# Side-chain changes in a minibinder against a putative response regulator

The starting design is an 84-residue minibinder that lays its first two helices against a putative response regulator from Desulfuromonadia, or possibly one domain of that protein. Every structure and binding effect described here is a computational prediction, not a measurement.

Target sequence: MAGTEEITMLLVEDNPDEEFLTRRVLKKFPALSRIDVVKDGVEALRYLTVAENRVPPRFVLLDLKLPRVDGVDVLREMRKREETRDIPVVVLTSSDHERDMEACGKLGAAHFLQKPLDAGRMSEVLNRLGIPARSA

Starting design: SESEKIVKTLAELFLIFDNGAKDKKQLRKKADEFSKLVKKYYSDKELKNFAGKKIKAKKKNGKIVTYSFSFKDGKLKLTKVEVQ

This is the structural model for those sequences.
């Protein structure tokens, strides 16, 4: 049996209650063996760009409303750099700023999800990313 | 203080942009990108205060690099790079 390899994802979320709810859903997917969390756009950029011996995350689950640097600018900076331009980004948003969603689409966001995170929708996204979505 | 936190955030952001620079030309380009980004989030007063500080970073080769910015006419620009 090919083992469940360690898949690391990055969650970018500044609200601890939203982080808790999102983590509960993500833990239903054993393939996501490591969930790293950062709490603002500056921490996200540091995680993604300043890590000489770190394996990049398999994908990023990105809230758009973040302190210091917002999620649209995090995504924009990711697309400018060879080491991060191809990392899939899934936007997780509470609703609806059409302008921000359009900007993220032009910057190549892979998927958009509404808060609160739904396990069925997350399963569909994981399947599209080629990540096993079987619950344990 | 809030003012000190902002200066630290701006320095951290600049060093993130600098991290990929391979030469003076690329460093200037990344510093301009940094300046454009922070104009979106910080007031002229905050950027002027940041420009009054020196930013030090220790590179992998052990060298210490010191960066200085200026803020004039609403523009933040990298003006000095010193290597020790």
């Amino acid at each position: 049996m090919a083992g469940t390899e360690e898949i690391t994802m990055l969650l970018v979320e500044d609200n601890p209650d939203e982080e808790f709810l999102t983590r509960r859903v993500l833990k239903k997917f054993p393939a996501l063996s490591r969930i790293d969390v950062v709490k603002d756009g500056v921490e996200a950029l540091r995680y993604l760009t300043v890590a000489e011996n770190r394996v990049p995350p398999r994908f990023v689950l990105l809230d758009l409303k973040l302190p210091r640097v917002d999620g649209v600018d995090v995504l924009r900076e990711m697309r400018k750099r060879e080491e991060t331009r191809d990392i899939p980004v899934v936007v997780l948003t509470s609703s609806d700023h059409e302008r921000d969603m359009e900007a993220c689409g032009k910057l190549g966001a892979a998927h958009f999800l509404q808060k609160p995170l739904d396990a069925g929708r997350m399963s569909e996204v994981l399947n599209r990313l080629g990540i096993p979505a079987r619950s344990a | 203080s809030e003012s000190e936190k902002i200066v630290k955030t701006l320095a951290e952001l600049f060093l993130i942009f600098d991290n990929g620079a391979k030469d003076k030309k690329q460093l200037r380009k990344k510093a301009d990108e940094f300046s454009k980004l922070v104009k979106k989030y910080y007031s002229d007063k905050e950027l002027k205060n940041f420009a009054g500080k020196k930013i030090k970073a220790k590179k992998k080769n052990g060298k210490i690099v010191t960066y200085s910015f200026s803020f004039k006419d609403g523009k933040l620009k990298l003006t000095k790079v010193e290597v020790q």

On the binder's first helix, T9 and E12 engage target R68, while L13, I16 and F17 pack against target V42, L45, R46 and E77. On the second, L37, K40 and Y41 gather around target D73. Each candidate is built from, and compared with, the best design so far, called the parent sequence. Residues belong to the binder unless marked as the target's.

## 1. Candidate T9D

If the binder takes on T9D, its predicted engagement with the target is greatly enhanced. The first-helix threonine packs against and hydrogen-bonds to target R68, whereas aspartate rests on target V42, near the like-charged target D40. The benefit seems indirect: K5 gains a salt bridge to target D40, and Y42 and the backbone of Y41 now engage target R68. This candidate becomes the parent sequence.

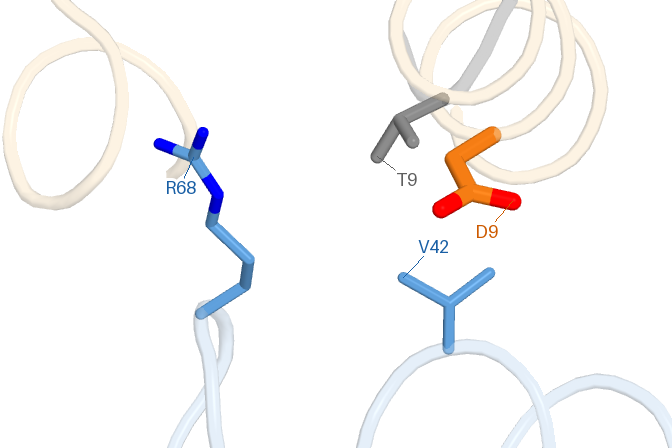
T9D beside target V42 and R68, with the old side chain gray, the new one orange and target residues blue. Dashes in these pictures mark polar contacts in a single prediction; a bond that most other predictions lack is treated as absent in the text.

## 2. Candidate Y42F

Per the model, Y42F probably lowers affinity sharply. The loop residue still packs against target R68 without its hydroxyl, but that arginine trades its bonds to E46 and the Y41 backbone for a salt bridge with D9. The hydroxyl may help maintain the parent arrangement.

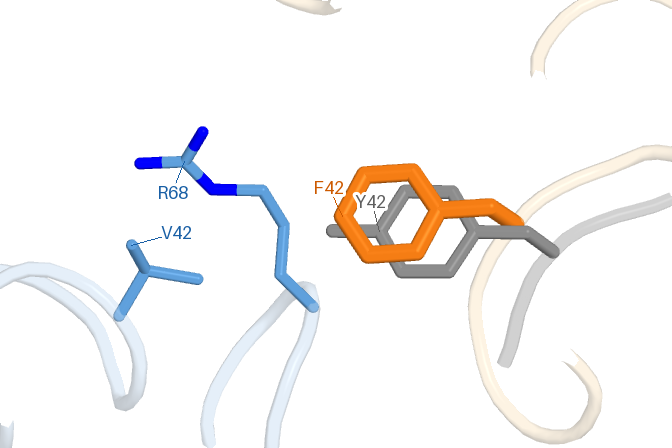
Y42F with target V42 and R68.

## 3. Candidate D9M

If we introduce D9M, we expect much looser binding. Methionine keeps the contact with target V42 and removes the apparent repulsion from target D40, yet the K5 salt bridge and Y41 backbone bond disappear. Packing alone seems insufficient here.

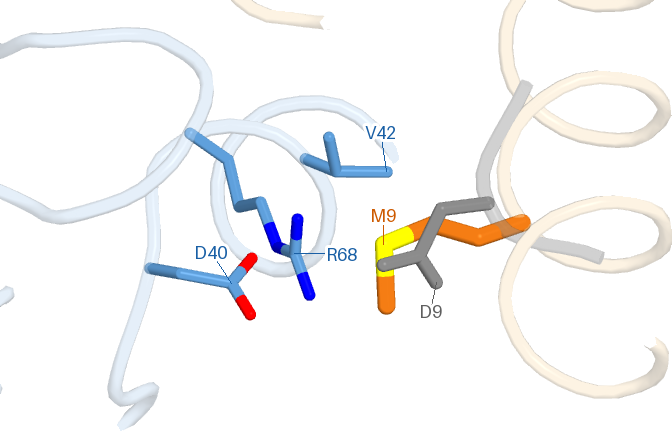
D9M with target D40, V42 and R68.

## 4. Candidate K5Q, E33M

With K5Q and E33M, engagement is likely to be severely impaired. No reliable pose emerges. Glutamine cannot reproduce the K5 salt bridge to target D40, while E33, on the second helix, only grazes target K80 in the parent sequence. Their effects cannot be separated.

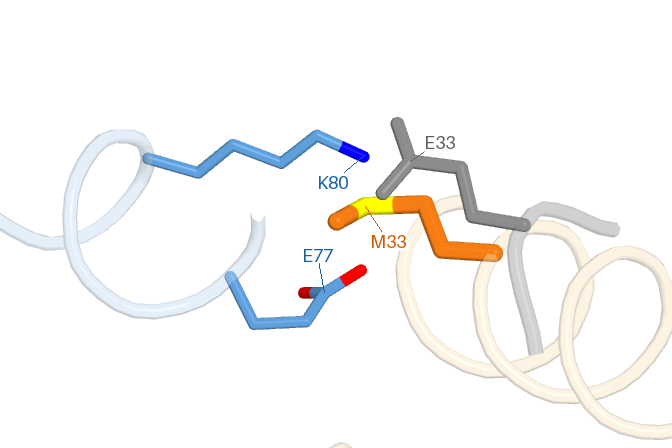
E33M with target E77 and K80.

## 5. Candidate Y42H

The model suggests that Y42H greatly lowers affinity. Unlike tyrosine, the smaller histidine holds no lasting contact with the target. D9 leaves target V42 and pairs with target R68, echoing the pairing seen with Y42F, and K5 loses its salt bridge.

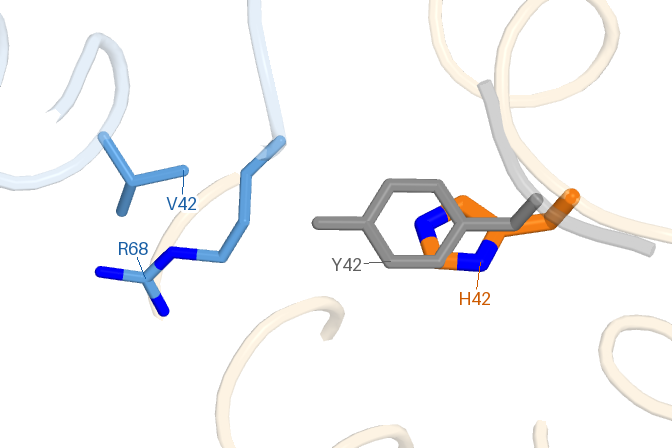
Y42H with target V42 and R68.

## 6. Candidate F17L, K40E

Introducing F17L and K40E gives far looser predicted binding. The model cannot place this binder with confidence. Leucine replaces the ring lying against target E77, and glutamate puts a negative charge where lysine pairs with target D73. Either could be responsible.

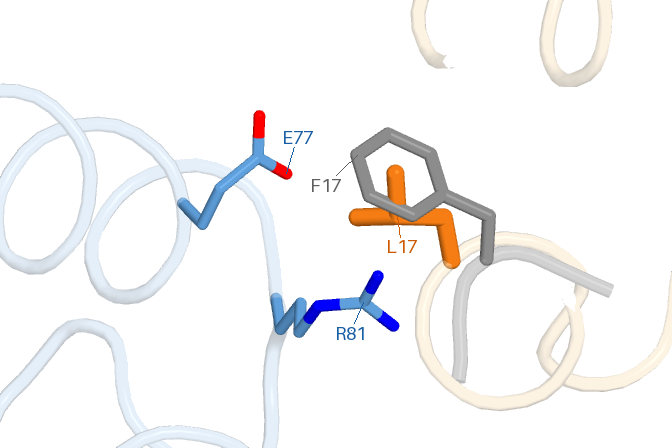
F17L with target E77 and R81.

## 7. Candidate E46Y

If the binder takes on E46Y, its engagement will likely be much impaired. E46, on the third helix, forms a salt bridge with target R68 that neutral tyrosine cannot supply. The pose becomes uncertain, suggesting that this charge pair helps locate the binder.

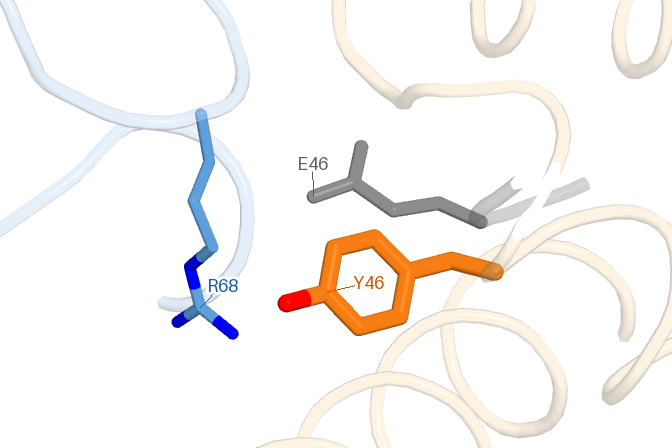
E46Y with target R68.

## 8. Candidate I6L, L37Y

Per the model, I6L with L37Y probably reduces affinity substantially. In the parent sequence, I6 brushes target R68 and L37 packs against target D73. Tyrosine may be too bulky there, but with paired changes and no dependable pose, the cause remains open.

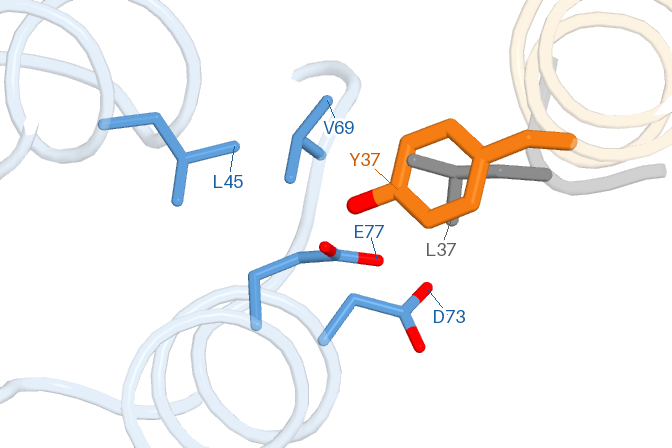
L37Y with target L45, V69, D73 and E77.

## 9. Candidate Y41W, E46A

If we introduce Y41W and E46A, the forecast is much looser binding. Tryptophan retains tyrosine's packing on target R68, V69, D70 and D73, but loses the hydrogen bonds to target R68 and D70. Alanine also gives up the salt bridge to target R68. Together, these losses suggest that packing cannot replace polar pairing.

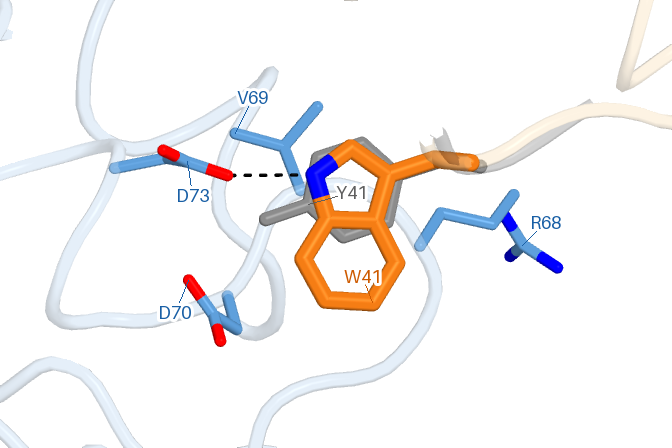
Y41W with target R68, V69, D70 and D73.

## 10. Candidate D9E, E33D

With D9E and E33D, predicted engagement is heavily impaired. The longer E9 reaches target R68, and D33 turns a glancing contact with target K80 into a salt bridge. However, target R68 loses E46 and the Y41 backbone, and K5 loses target D40. New charge pairs need not repay those displaced.

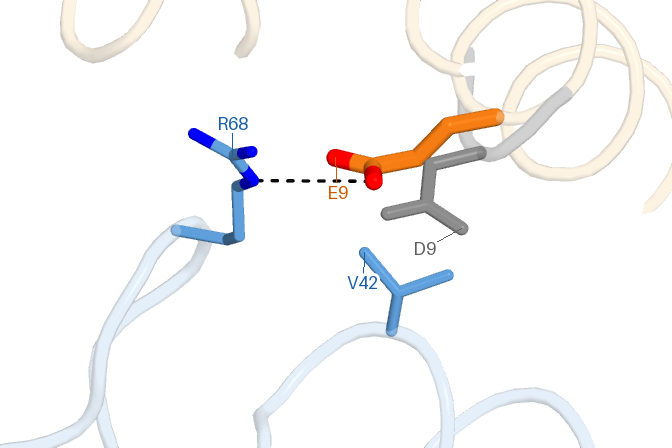
D9E with target V42 and R68.

## 11. Candidate D9Y

According to the model, D9Y probably lowers affinity steeply. Tyrosine packs against target R68 instead of target V42, and the K5 and E46 salt bridges vanish along with the Y41 backbone bond. The ring may intrude on the arginine's other partners.

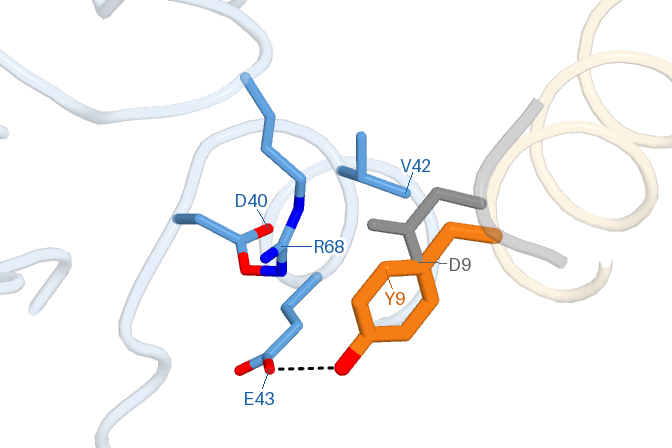
D9Y with target D40, V42, E43 and R68.

## 12. Candidate D9T, E12A

Introducing D9T and E12A is expected to loosen binding considerably. No trustworthy pose is found. Threonine undoes the favorable first change, while alanine trims a side chain that packs against target R46 in the parent sequence. The alanine's own cost is unclear.

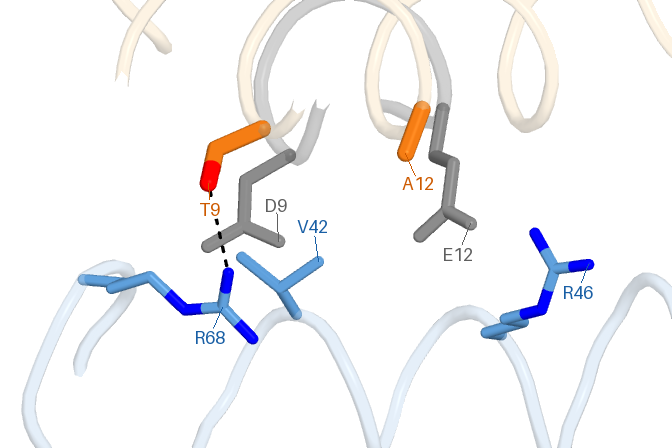
D9T and E12A with target V42, R46 and R68.

## 13. Candidate I16A, E46M

If the binder takes on I16A and E46M, its engagement will likely suffer badly. Alanine is probably too small to span target L45, R46 and T49 as isoleucine does, and methionine lacks the charge to pair with target R68. The pose is unresolved, and neither change can be singled out.

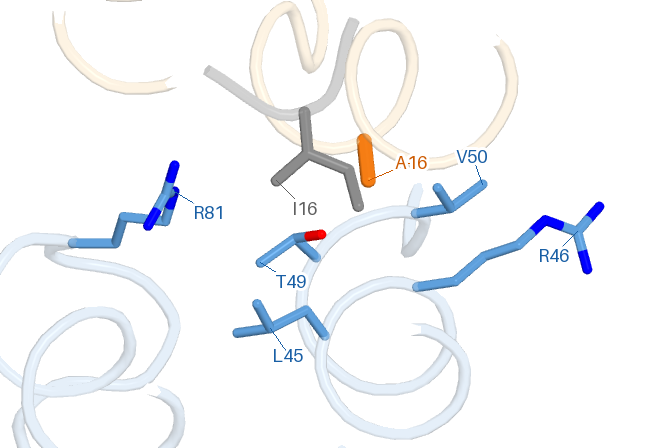
I16A with target L45, R46, T49, V50 and R81.

## 14. Candidate E2K

Per the model, E2K probably causes a large drop in affinity. E2, at the start of the first helix, only skims target R68, and lysine makes no persistent contact. Still, the K5 salt bridge and Y41 backbone bond are lost, perhaps because positive charge near the arginine disturbs the interface.

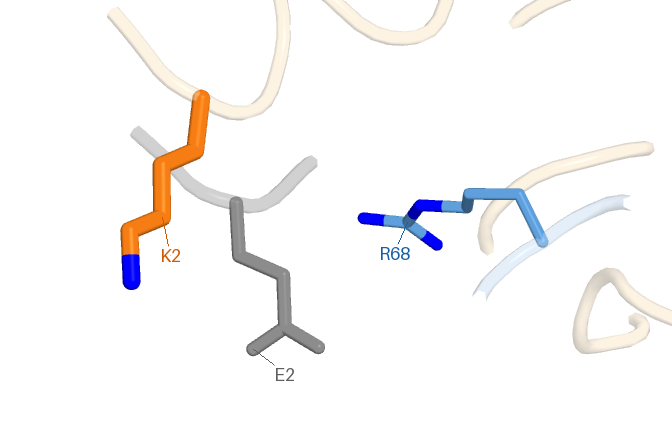
E2K with target R68.

## 15. Candidate D73N

If we introduce D73N in the binder, predicted binding holds roughly steady. Neither aspartate nor asparagine at this loop position keeps contact with the target, which plausibly explains the indifference. The parent sequence is retained.

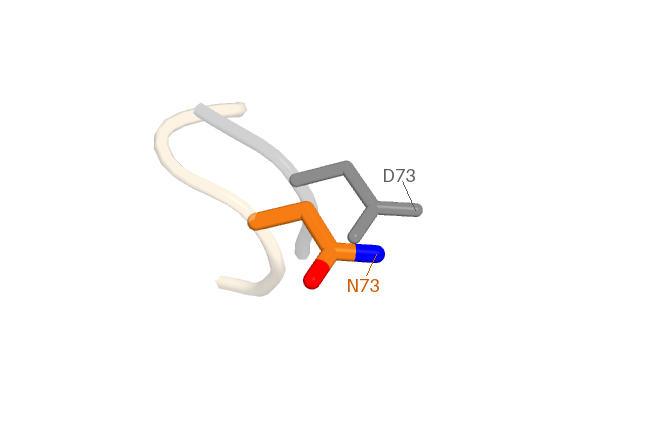
Binder change D73N, with no target residue close enough to draw.

## 16. Candidate I6Q

With I6Q, engagement is likely to be strongly impaired. Glutamine loses isoleucine's faint contact with target R68, which pairs with D9 and parts from Y42 and the Y41 backbone. The hydrophobic I6 may support this region more than its direct contact implies.

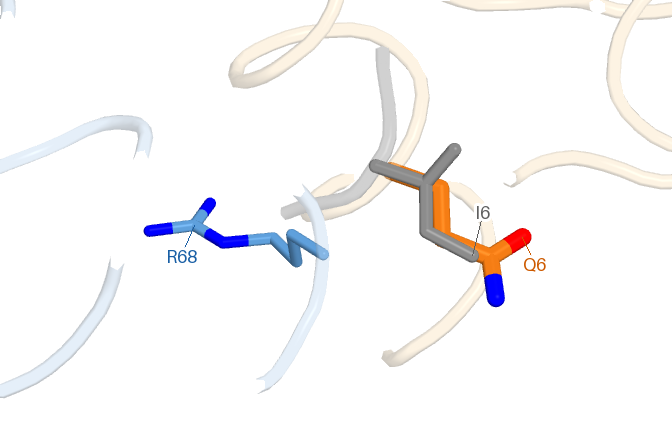
I6Q with target R68.

## 17. Candidate I6V, F17L

The model indicates that I6V with F17L lowers affinity drastically. Both changes shrink hydrophobic side chains, near target R68 and E77 respectively. With no credible pose to inspect, lost packing is only a possible explanation.

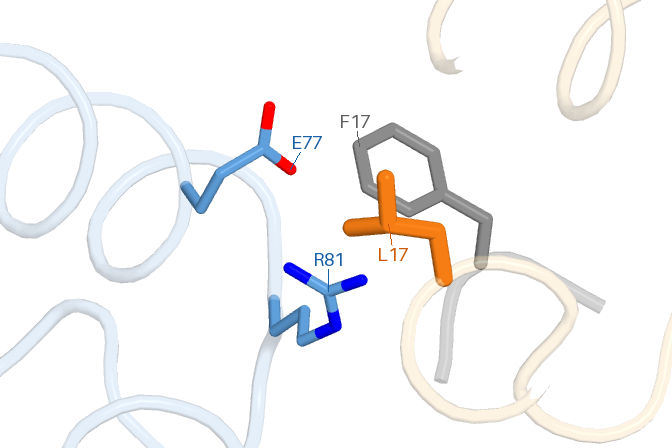
F17L with target E77 and R81.

## 18. Candidate F17H, L37Y

If we introduce F17H and L37Y, we expect far looser binding. The changes put more polar groups where F17 and L37 pack against target E77 and D73. Placement is again uncertain, so the individual effects remain unknown.

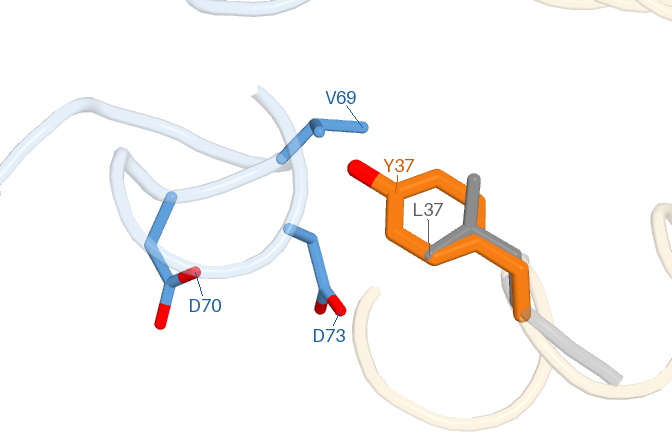
L37Y, laid onto the parent sequence's pose, with target V69, D70 and D73.

## 19. Candidate E12S, D18V

If the binder takes on E12S and D18V, its engagement will likely be enhanced. On the first helix, serine replaces glutamate's packing against target R46 with a hydrogen bond, while position 18 stays out of lasting contact. The small hydroxyl may suit the arginine, although neither change is tested alone. Both are carried forward.

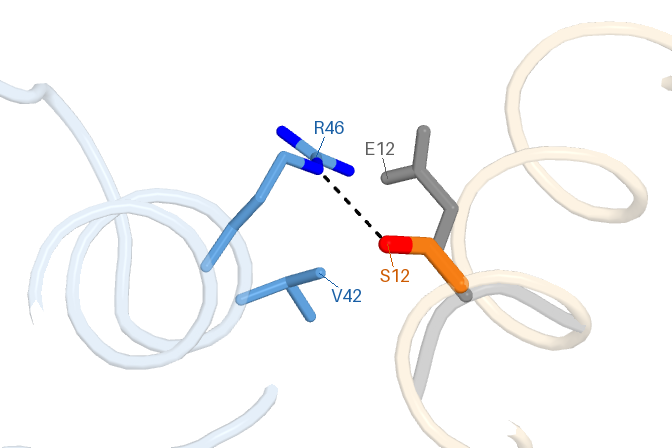
E12S with target V42 and R46.

## What the target asks of a binder

The best design combines T9D, E12S and D18V. It is predicted to bind far better than the starting design, and its interface is modelled with confidence.

Final design: SESEKIVKDLASLFLIFVNGAKDKKQLRKKADEFSKLVKKYYSDKELKNFAGKKIKAKKKNGKIVTYSFSFKDGKLKLTKVEVQ

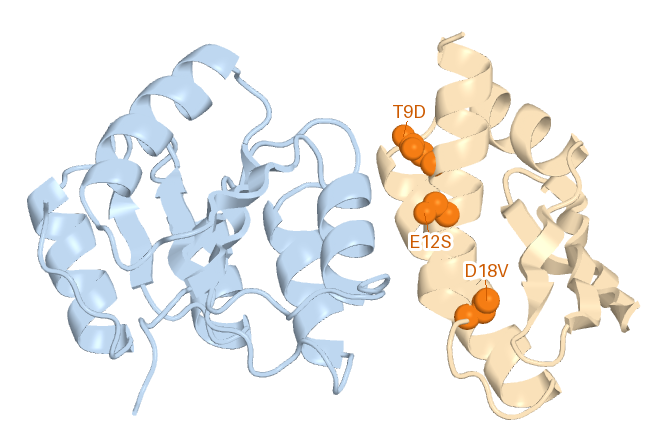
The final complex, with the target pale blue, the binder pale orange and side chains that differ from the start as orange spheres.

The predictions favor a short acidic side chain at position 9, which in the final design packs against target V42 and forms a salt bridge with target R46. Serine at position 12 bonds to that same arginine. Hydrophobic I16, F17 and L37 cover the target's helices, and K40 pairs with target D73, although these residues are varied only alongside others.

Around target R68, the predictions favor tyrosine at position 42 and glutamate at position 46, together with Y41, which also hydrogen-bonds to target D70 and D73. The K5 salt bridge is absent from the final interface, so it appears dispensable.

The models argue against longer side chains at position 9, lysine at position 2 and glutamine at position 6. They also disfavor the changes that draw target R68 into a salt bridge with position 9, which seems to come at the expense of better contacts elsewhere.